Scientist: The target is a bacterial protein with an ArsR-type helix-turn-helix domain, and the binder is a nanobody.

Target: MRPLIHPAIDDVRPEAILHALSDPARAAIFARIMRAGCVEACSALAAVGDRVIPKSSLSNHFKILREAGLIRSERAGVEVRNHSRWDEIEARFPGLLPGIINAYAATPAGNADGIAALDDD

Starting nanobody: QVQLQESGGGLVQAGGSLRLSCAASGRTSSTLGMGWFRQAPGKEREFVAAIWWYGDDTNYADSVKGRFTISRDNAKNTVYLQMNSLKPEDTAVYYCAALAPGPYGKNEVYWGQGTQVTVSS

Predicted complex (target, then binder):
């Protein structure tokens, strides 16, 4: 089984981030990964807003997010867990991710997703 | 970071209504959503309601569903909890919480000071 490939933070490109987040469904998936604070199974992300995303396309969405440097994917037994790399990207490109995500949040329709409960940690 | 200020708590008769407010200040552009937790004496803190910026998605504990409504005002960085049909078992200290990205894909939770809600029979 091959290891999952992630760019080093110094190799992360702003055009790759912009490309990865240009798809509203992929932006919603990334926002959901952020919201969870830890990896969720792909099936938990199958319903994104008012759109139903086929489960087979979730694998490709995670690949694009991972290769853009937006998420870190780790194998945990039979699952792949996805963690946000927001902190690394914010340090390198301050304001980029909040700008994109908040712009989507201000845009009505089609981007809504289910919400997990807030942690009390 | 993010500072949270609750208001609107107090004493109310069973069947009555209260509206809690939580104003956020500081680095609010990086928050992902806000919500409410509550803690009754001798009990563990429990989730009440959350609203996520992306998609305006809301989530509620089963015990308050249909009676409580969470909403936000983006212009004021404020979240509201409208509590209707209050019951004595809703008596608790209500805490506002905000979720923001943290290091290594772990989200940070910011807490308010809490506001007391007392429902008399």
């Amino acid at each position: 089984m091959r290891p999952l490939i992630h760019p080093a933070i110094d190799d992360v490109r702003p055009e790759a981030i912009l490309h990865a987040l240009s798809d509203p469904a992929r932006a919603a998936i990334f926002a959901r990964i952020m919201r969870a604070g830890c990896v969720e199974a792909c099936s938990a992300l199958a319903a994104v807003g008012d759109r139903v995303i086929p489960k087979s396309s979730l694998s490709n969405h995670f690949k694009i997010l991972r290769e853009a440097g937006l998420i870190r994917s780790e194998r945990a037994g039979v699952e792949v867990r996805n963690h946000s790399r927001w902190d690394e990207i914010e340090a390198r490109f301050p304001g980029l991710l909040p700008g994109i995500i908040n712009a989507y949040a201000a845009t009505p329709a089609g981007n809504a997703d289910g919400i997990a409960a807030l942690d009390d940690d | 970071q993010v500072q949270l200020q609750e208001s609107g708590g107090g004493l109310v008769q069973a069947g009555g209504s209260l509206r809690l407010s939580c104003a956020a200040s500081g680095r609010t552009s990086s928050t992902l959503g806000m919500g409410w937790f509550r803690q009754a004496p001798g009990k563990e803190r429990e989730f009440v309601a959350a609203i996520w910026w992306y998609g305006d998605d809301t989530n509620y504990a089963d015990s308050v569903k249909g009676r409580f409504t969470i909403s936000r005002d983006n212009a004021k960085n404020t979240v509201y909890l409208q509590m209707n049909s209050l019951k004595p078992e809703d008596t608790a200290v209500y805490y506002c919480a905000a979720l923001a990205p943290g290091p290594y894909g772990k989200n940070e939770v910011y807490w308010g000071q809490g506001t007391q809600v007392t429902v008399s029979s």

Where is the site?

Colleague: It is a mostly helical surface that includes the target's Ala28, Met34, Arg35, Leu45, Trp86 and Tyr104. Numbering runs sequentially along each chain, with no antibody scheme. All structures and changes in binding here come from computation, not experiment.

Scientist: What happens with Y54M/D57I, in CDR2?

Colleague: That mutant is expected to reduce affinity sharply. The binder's Tyr54 hydrogen-bonds to the backbone of the target's Pro24 and Ala28, and lies against Ala28, Ala31, Ile101, Tyr104 and Asn111. The binder's Asp57 only grazes the target's Arg35. The mutant has no reliable pose. Methionine lacks tyrosine's ring and hydroxyl, a plausible cause, but the two substitutions cannot be separated.

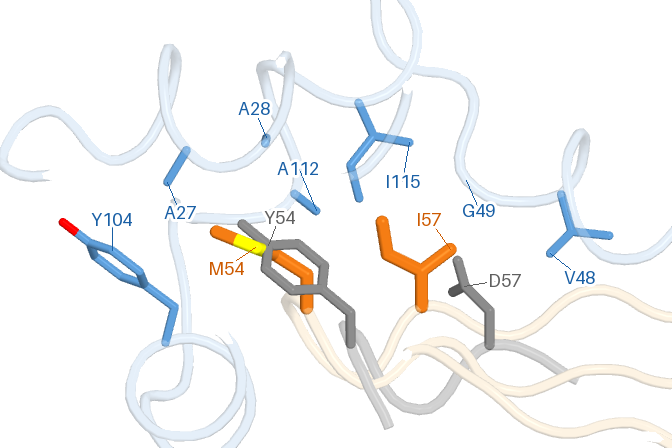
Y54M/D57I near the target's Ala28, Val48 and Tyr104, with old side chains gray, new ones orange and target residues blue. Each close-up shows one of several predicted models, with close polar atoms joined by dashes; only those that persist from model to model count as bonds in the text.

Scientist: And T31I, in CDR1?

Colleague: A large predicted loss, with no dependable placement on the target. The binder's Thr31 makes no lasting target contact, so the interface does not explain it. Its hydroxyl or small size may help shape the loop.

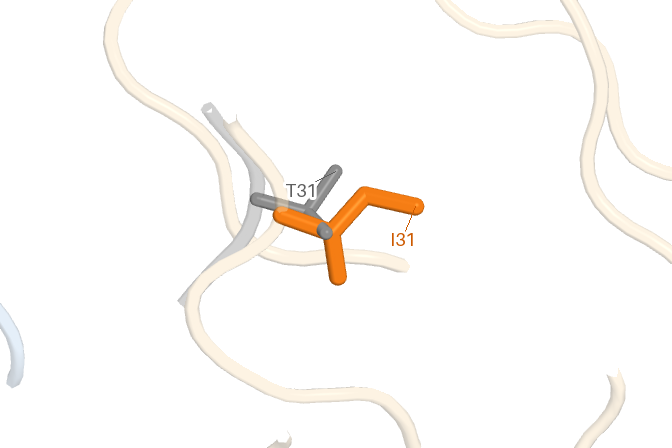
T31I laid onto the parent's pose, with no target residue close enough to draw.

Scientist: What about S29A/S30N/P103K, across CDR1 and CDR3?

Colleague: It is expected to enhance affinity, and becomes the parent sequence. Binder position 29 keeps its hydrogen bond to the target's Asn102, which uses the binder's backbone and so needs no serine. Ser30 brushes the target's Trp86 and Pro98, Asn30 only Pro98. Lys103, like the proline, hardly reaches the target's Asp87. Opposite charges might attract there, but these contacts give no clear reason for the gain.

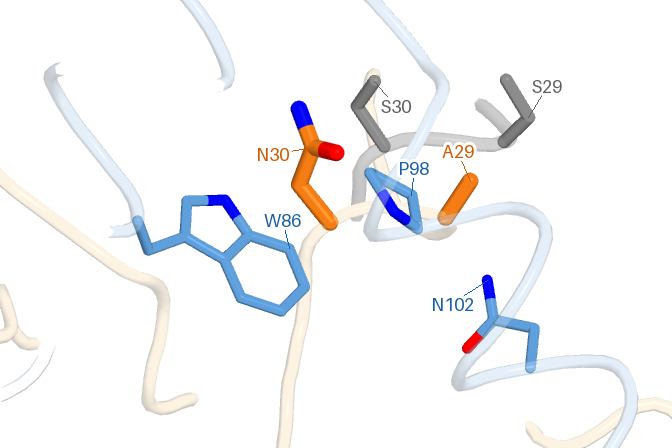
S29A and S30N beside the target's Trp86, Pro98 and Asn102.

Scientist: How does G33V/W52S/K106R fare?

Colleague: It is expected to hurt badly, and no convincing complex forms. The binder's Trp52 rests against the target's Arg35 and Leu45, a broad contact that serine is too small to supply. The binder's Gly33 has no steady contact, and Lys106 just skims the target's Val39. Losing the indole is a likely cause, though valine could also strain the loop.

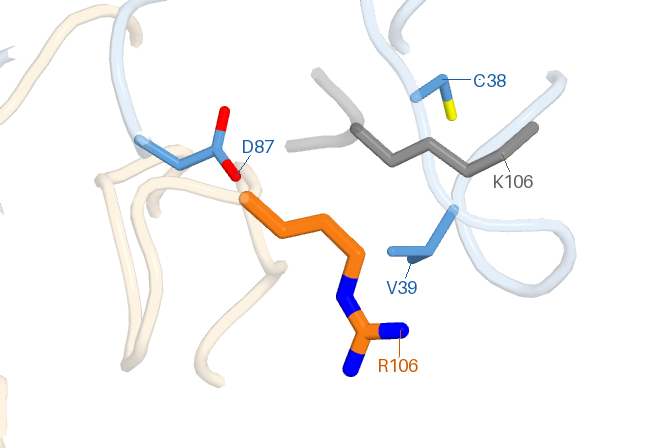
K106R laid onto the parent's pose, near the target's Cys38, Val39 and Asp87.

Scientist: Suppose we take Y54D/K103E.

Colleague: The predicted loss is severe, and the pose becomes uncertain. Aspartate puts a charge where the binder's Tyr54 covers a largely nonpolar patch, including the target's Ala27, Ala28, Ala31 and Ile101. Glutamate replaces a lysine at the edge of the target's Asp87, bringing like charges together. Either could be responsible.

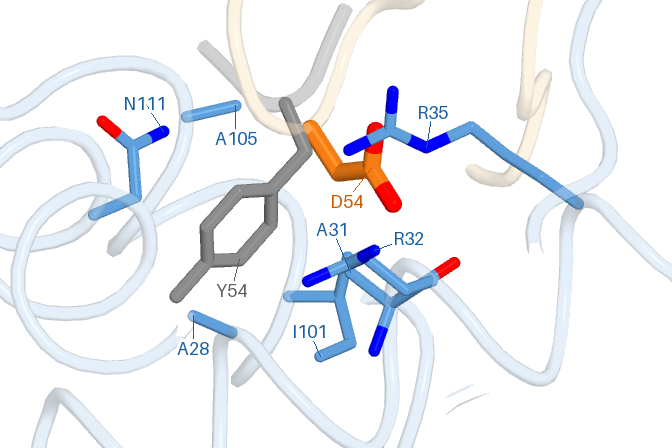
Y54D laid onto the parent's pose, among the target's Ala28, Ala31, Arg35 and Ile101.

Scientist: What does L99A do, in CDR3?

Colleague: This one is expected to help, and it joins the parent sequence. The binder's Leu99 presses on the target's Leu45, whereas alanine only lightly touches Leu45 and Cys38. Since less contact does better, the smaller side chain may let its neighbours settle more closely onto the target.

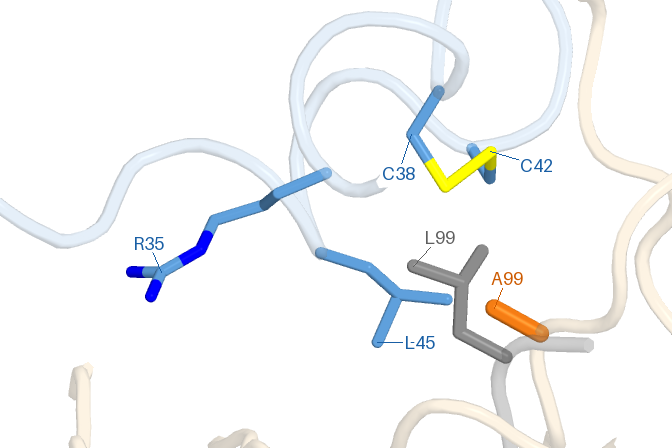
L99A near the target's Arg35, Cys38, Cys42 and Leu45.

Scientist: And T31I/T58S/N59G?

Colleague: Affinity is expected to fall steeply, with no trustworthy pose. In the parent sequence, Thr31 and Thr58 have no regular target contact, while Asn59 lies against the target's Ala47. T31I has a similar effect alone, so it may be enough to account for this.

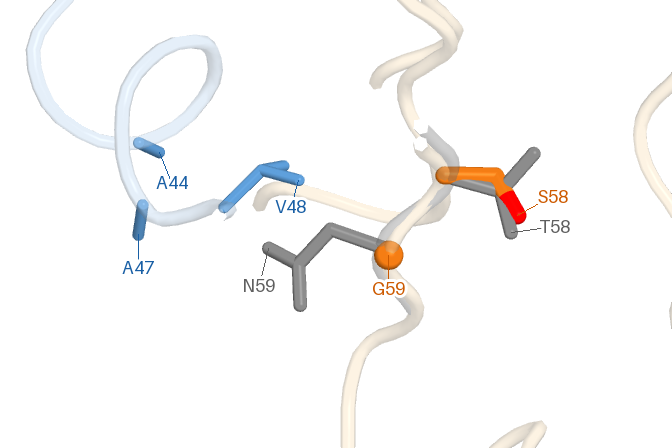
N59G and T58S laid onto the parent's pose, near the target's Ala44, Ala47 and Val48.

Scientist: Then what about just T58S/N59G?

Colleague: That is also a large predicted loss. Gly59 gives up the contact with the target's Ala47, and Ser58, like threonine, makes none. The nanobody shifts, and its Arg27 loses a salt bridge to the target's Glu90. So T31I is not needed for a loss, although which of these changes matters is unclear.

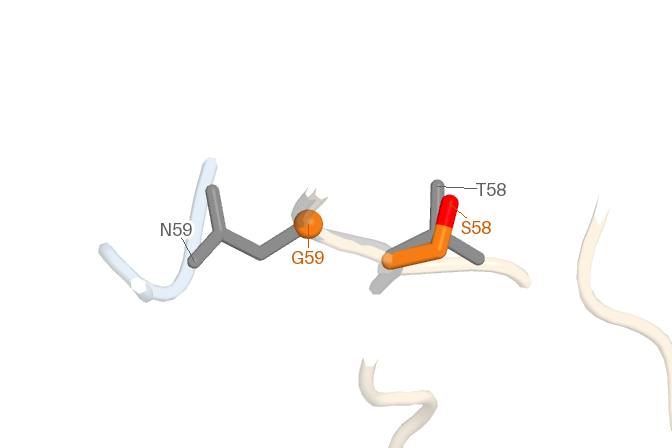
N59G and T58S with the parent laid onto the mutant's pose, and no target residue close enough to draw.

Scientist: How about D56G/T58S, also in CDR2?

Colleague: Predicted affinity is essentially unchanged, so the parent sequence stays. Neither aspartate nor glycine at binder position 56 holds a target contact, and Ser58 gains only a glancing touch on the target's Val48.

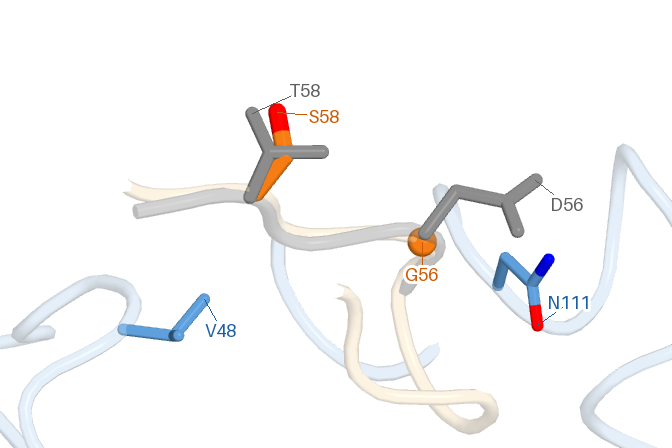
T58S and D56G with the target's Val48 and Asn111.

Scientist: What comes of Y54W/A99R/Y104G?

Colleague: It is expected to reduce affinity greatly. The binder's Trp54 spreads over the target's Ala27, Phe30, Ala31, Met34, Ile101 and Tyr104, but lacks tyrosine's hydrogen bond to the Ala28 backbone. The binder's Arg99 and Asn107 bond to the backbone of the target's Arg35, and Gly104 uses its own backbone to bond to Asp87.

Meanwhile the pose moves. The binder's Ala29 loses the target's Asn102, Phe47 loses Ala44, and Trp52 loses Cys38. Extra bulk at 54 or 99 may displace the nanobody, with the new contacts failing to compensate.

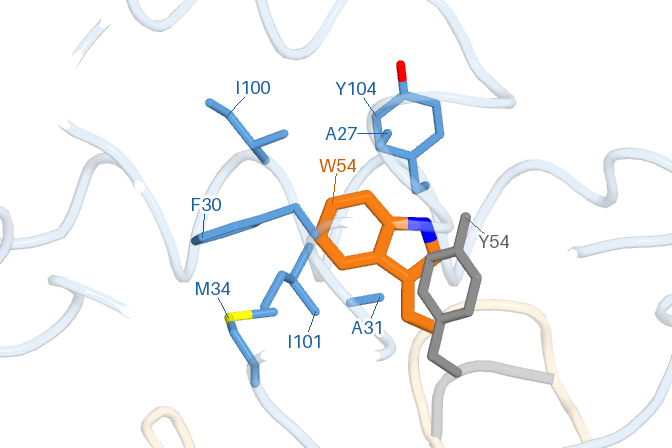
Y54W among the target's Ala27, Phe30, Met34, Ile101 and Tyr104.

Scientist: And T58S by itself?

Colleague: No appreciable change is predicted, and it is not kept. Neither side chain has a steady contact with the target, so the methyl group seems dispensable in this parent sequence.

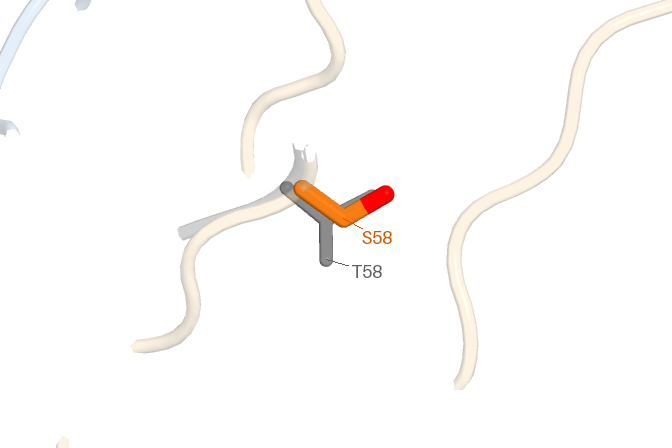
T58S, with no target residue close enough to draw.

Scientist: What about D56G/N59G?

Colleague: A predicted gain, making it the new parent sequence. Binder position 56 still makes no contact, and position 59 trades packing on the target's Ala47 for a faint touch on Val48. Elsewhere, the binder's Asp57 now lies against the target's Arg35 and Gly49, and its Asn30 hydrogen-bonds to Trp86. The glycines flanking Asp57 may give CDR2 the freedom to reposition it.

The salt bridge from the binder's Arg27 to the target's Glu90 disappears here too, so its loss alone is unlikely to explain T58S/N59G. The effect of N59G seems to depend on its neighbours.

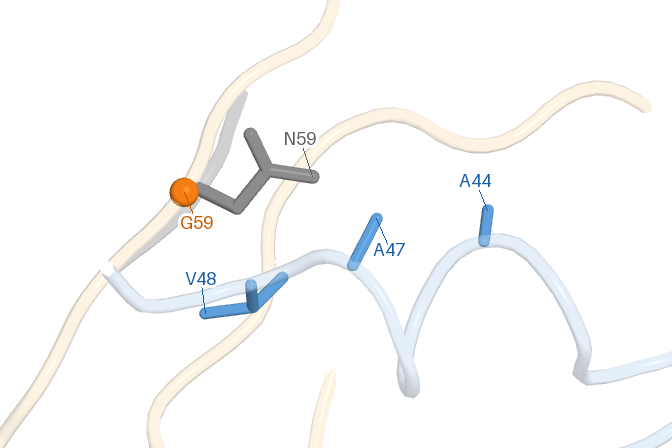
N59G beside the target's Ala44, Ala47 and Val48.

Scientist: How does G59S/G102I/N107Q come out?

Colleague: It is expected to hurt considerably, and yields no credible pose. The binder's Asn107 hydrogen-bonds to the backbone of the target's Met34, pairs backbone to backbone with Gly37, and nestles against Gly37 and Cys38. Glutamine's extra carbon could spoil that fit. The two glycines only skirt the target, Gly59 at Val48 and Gly102 at Asp87, but replacing them could alter their loops.

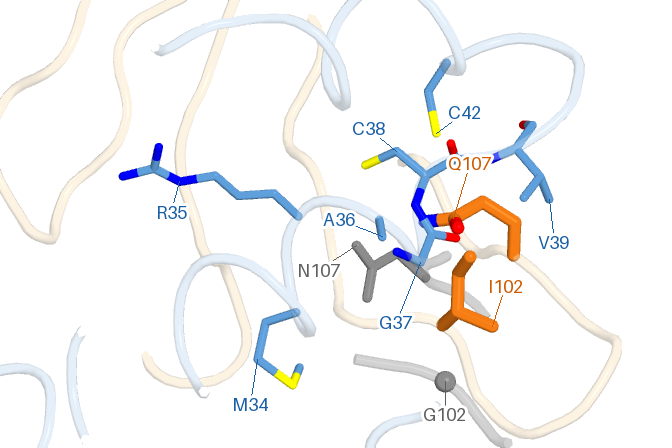
N107Q and G102I laid onto the parent's pose, near the target's Met34, Gly37 and Cys38.

Scientist: And G102R, in CDR3?

Colleague: The predicted loss is large, again without a settled pose. Arginine might seem suited to the target's Asp87, which the binder's Gly102 hardly touches. But both mutants with a side chain here fare poorly, suggesting that the loop needs glycine's small size or backbone freedom.

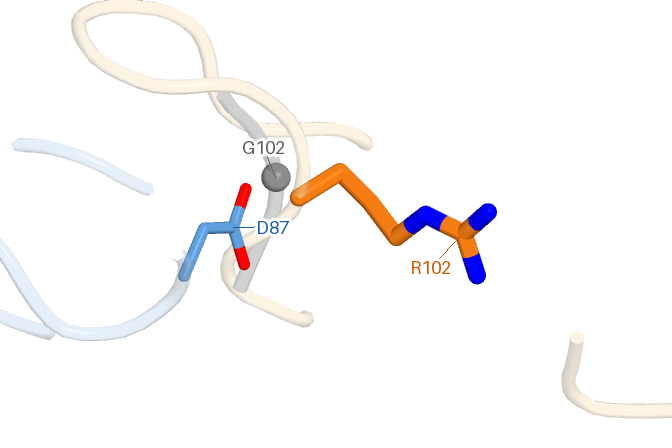
G102R beside the target's Asp87.

Scientist: What about P101W/N107L?

Colleague: That pair is expected to cut affinity heavily, leaving no well-defined complex. The binder's Pro101 fits against the target's Met34 and Trp86, and tryptophan is much bulkier and frees a constrained backbone. Leucine is close to Asn107 in size but has no amide to bond with the target's backbone. Either substitution could be the cause.

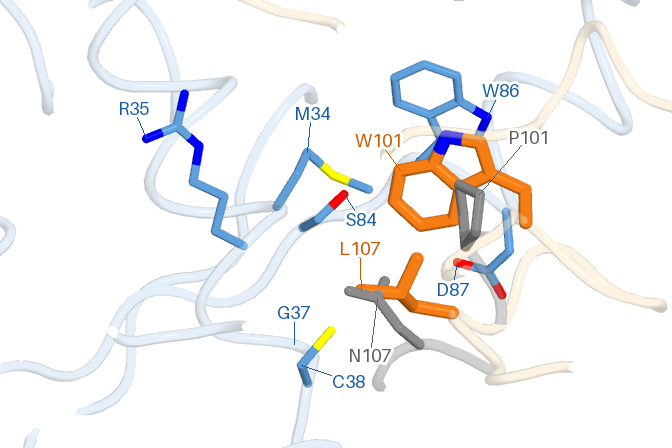
N107L and P101W laid onto the parent's pose, near the target's Met34, Gly37, Cys38 and Trp86.

Scientist: Which design is best overall?

Colleague: The one carrying S29A/S30N/D56G/N59G/L99A/P103K. Its predicted binding is far better than that of the starting nanobody, though the modelled interface is only moderately certain.

Final nanobody: QVQLQESGGGLVQAGGSLRLSCAASGRTANTLGMGWFRQAPGKEREFVAAIWWYGGDTGYADSVKGRFTISRDNAKNTVYLQMNSLKPEDTAVYYCAAAAPGKYGKNEVYWGQGTQVTVSS

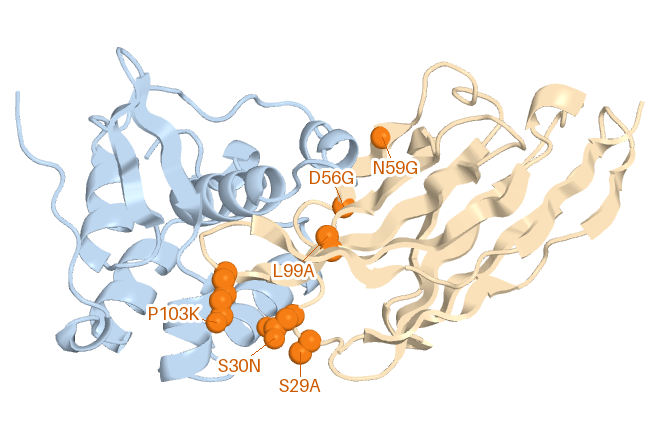
The final complex, with the target pale blue, the binder pale orange and side chains that differ from the start as orange spheres.

Scientist: So what does this target want from a binder?

Colleague: The predictions favor two aromatics in CDR2. Tyr54 covers the target's Ala27, Ala28, Ala31 and Tyr104 and bonds to the Ala28 backbone. Trp52 lies against the target's Arg35, Cys38, Leu45 and Val48. Nearby, an acidic Asp57 forms a salt bridge with Arg35.

In CDR3 they favor a compact Pro101 against the target's Met34 and Trp86, and the short amide of Asn107 along the backbone at Met34 and Gly37. Support for these five binder residues comes from their contacts and from combined substitutions, since none is changed alone.

Around them, the binder's Ala29 and Asn30 hydrogen-bond to the target's Asn102 and Trp86. Nonpolar contacts complete the interface: the binder's Leu32 on Met34 and Trp86, framework Phe37 and Phe47 on Leu45, and Val109 on Cys42.

The predictions also favor small residues in the binder: alanine at 99, glycine at 102, and glycines together at 56 and 59. They argue against isoleucine at 31, arginine at 102, pairing Ser58 with Gly59, and adding bulk merely to gain contacts.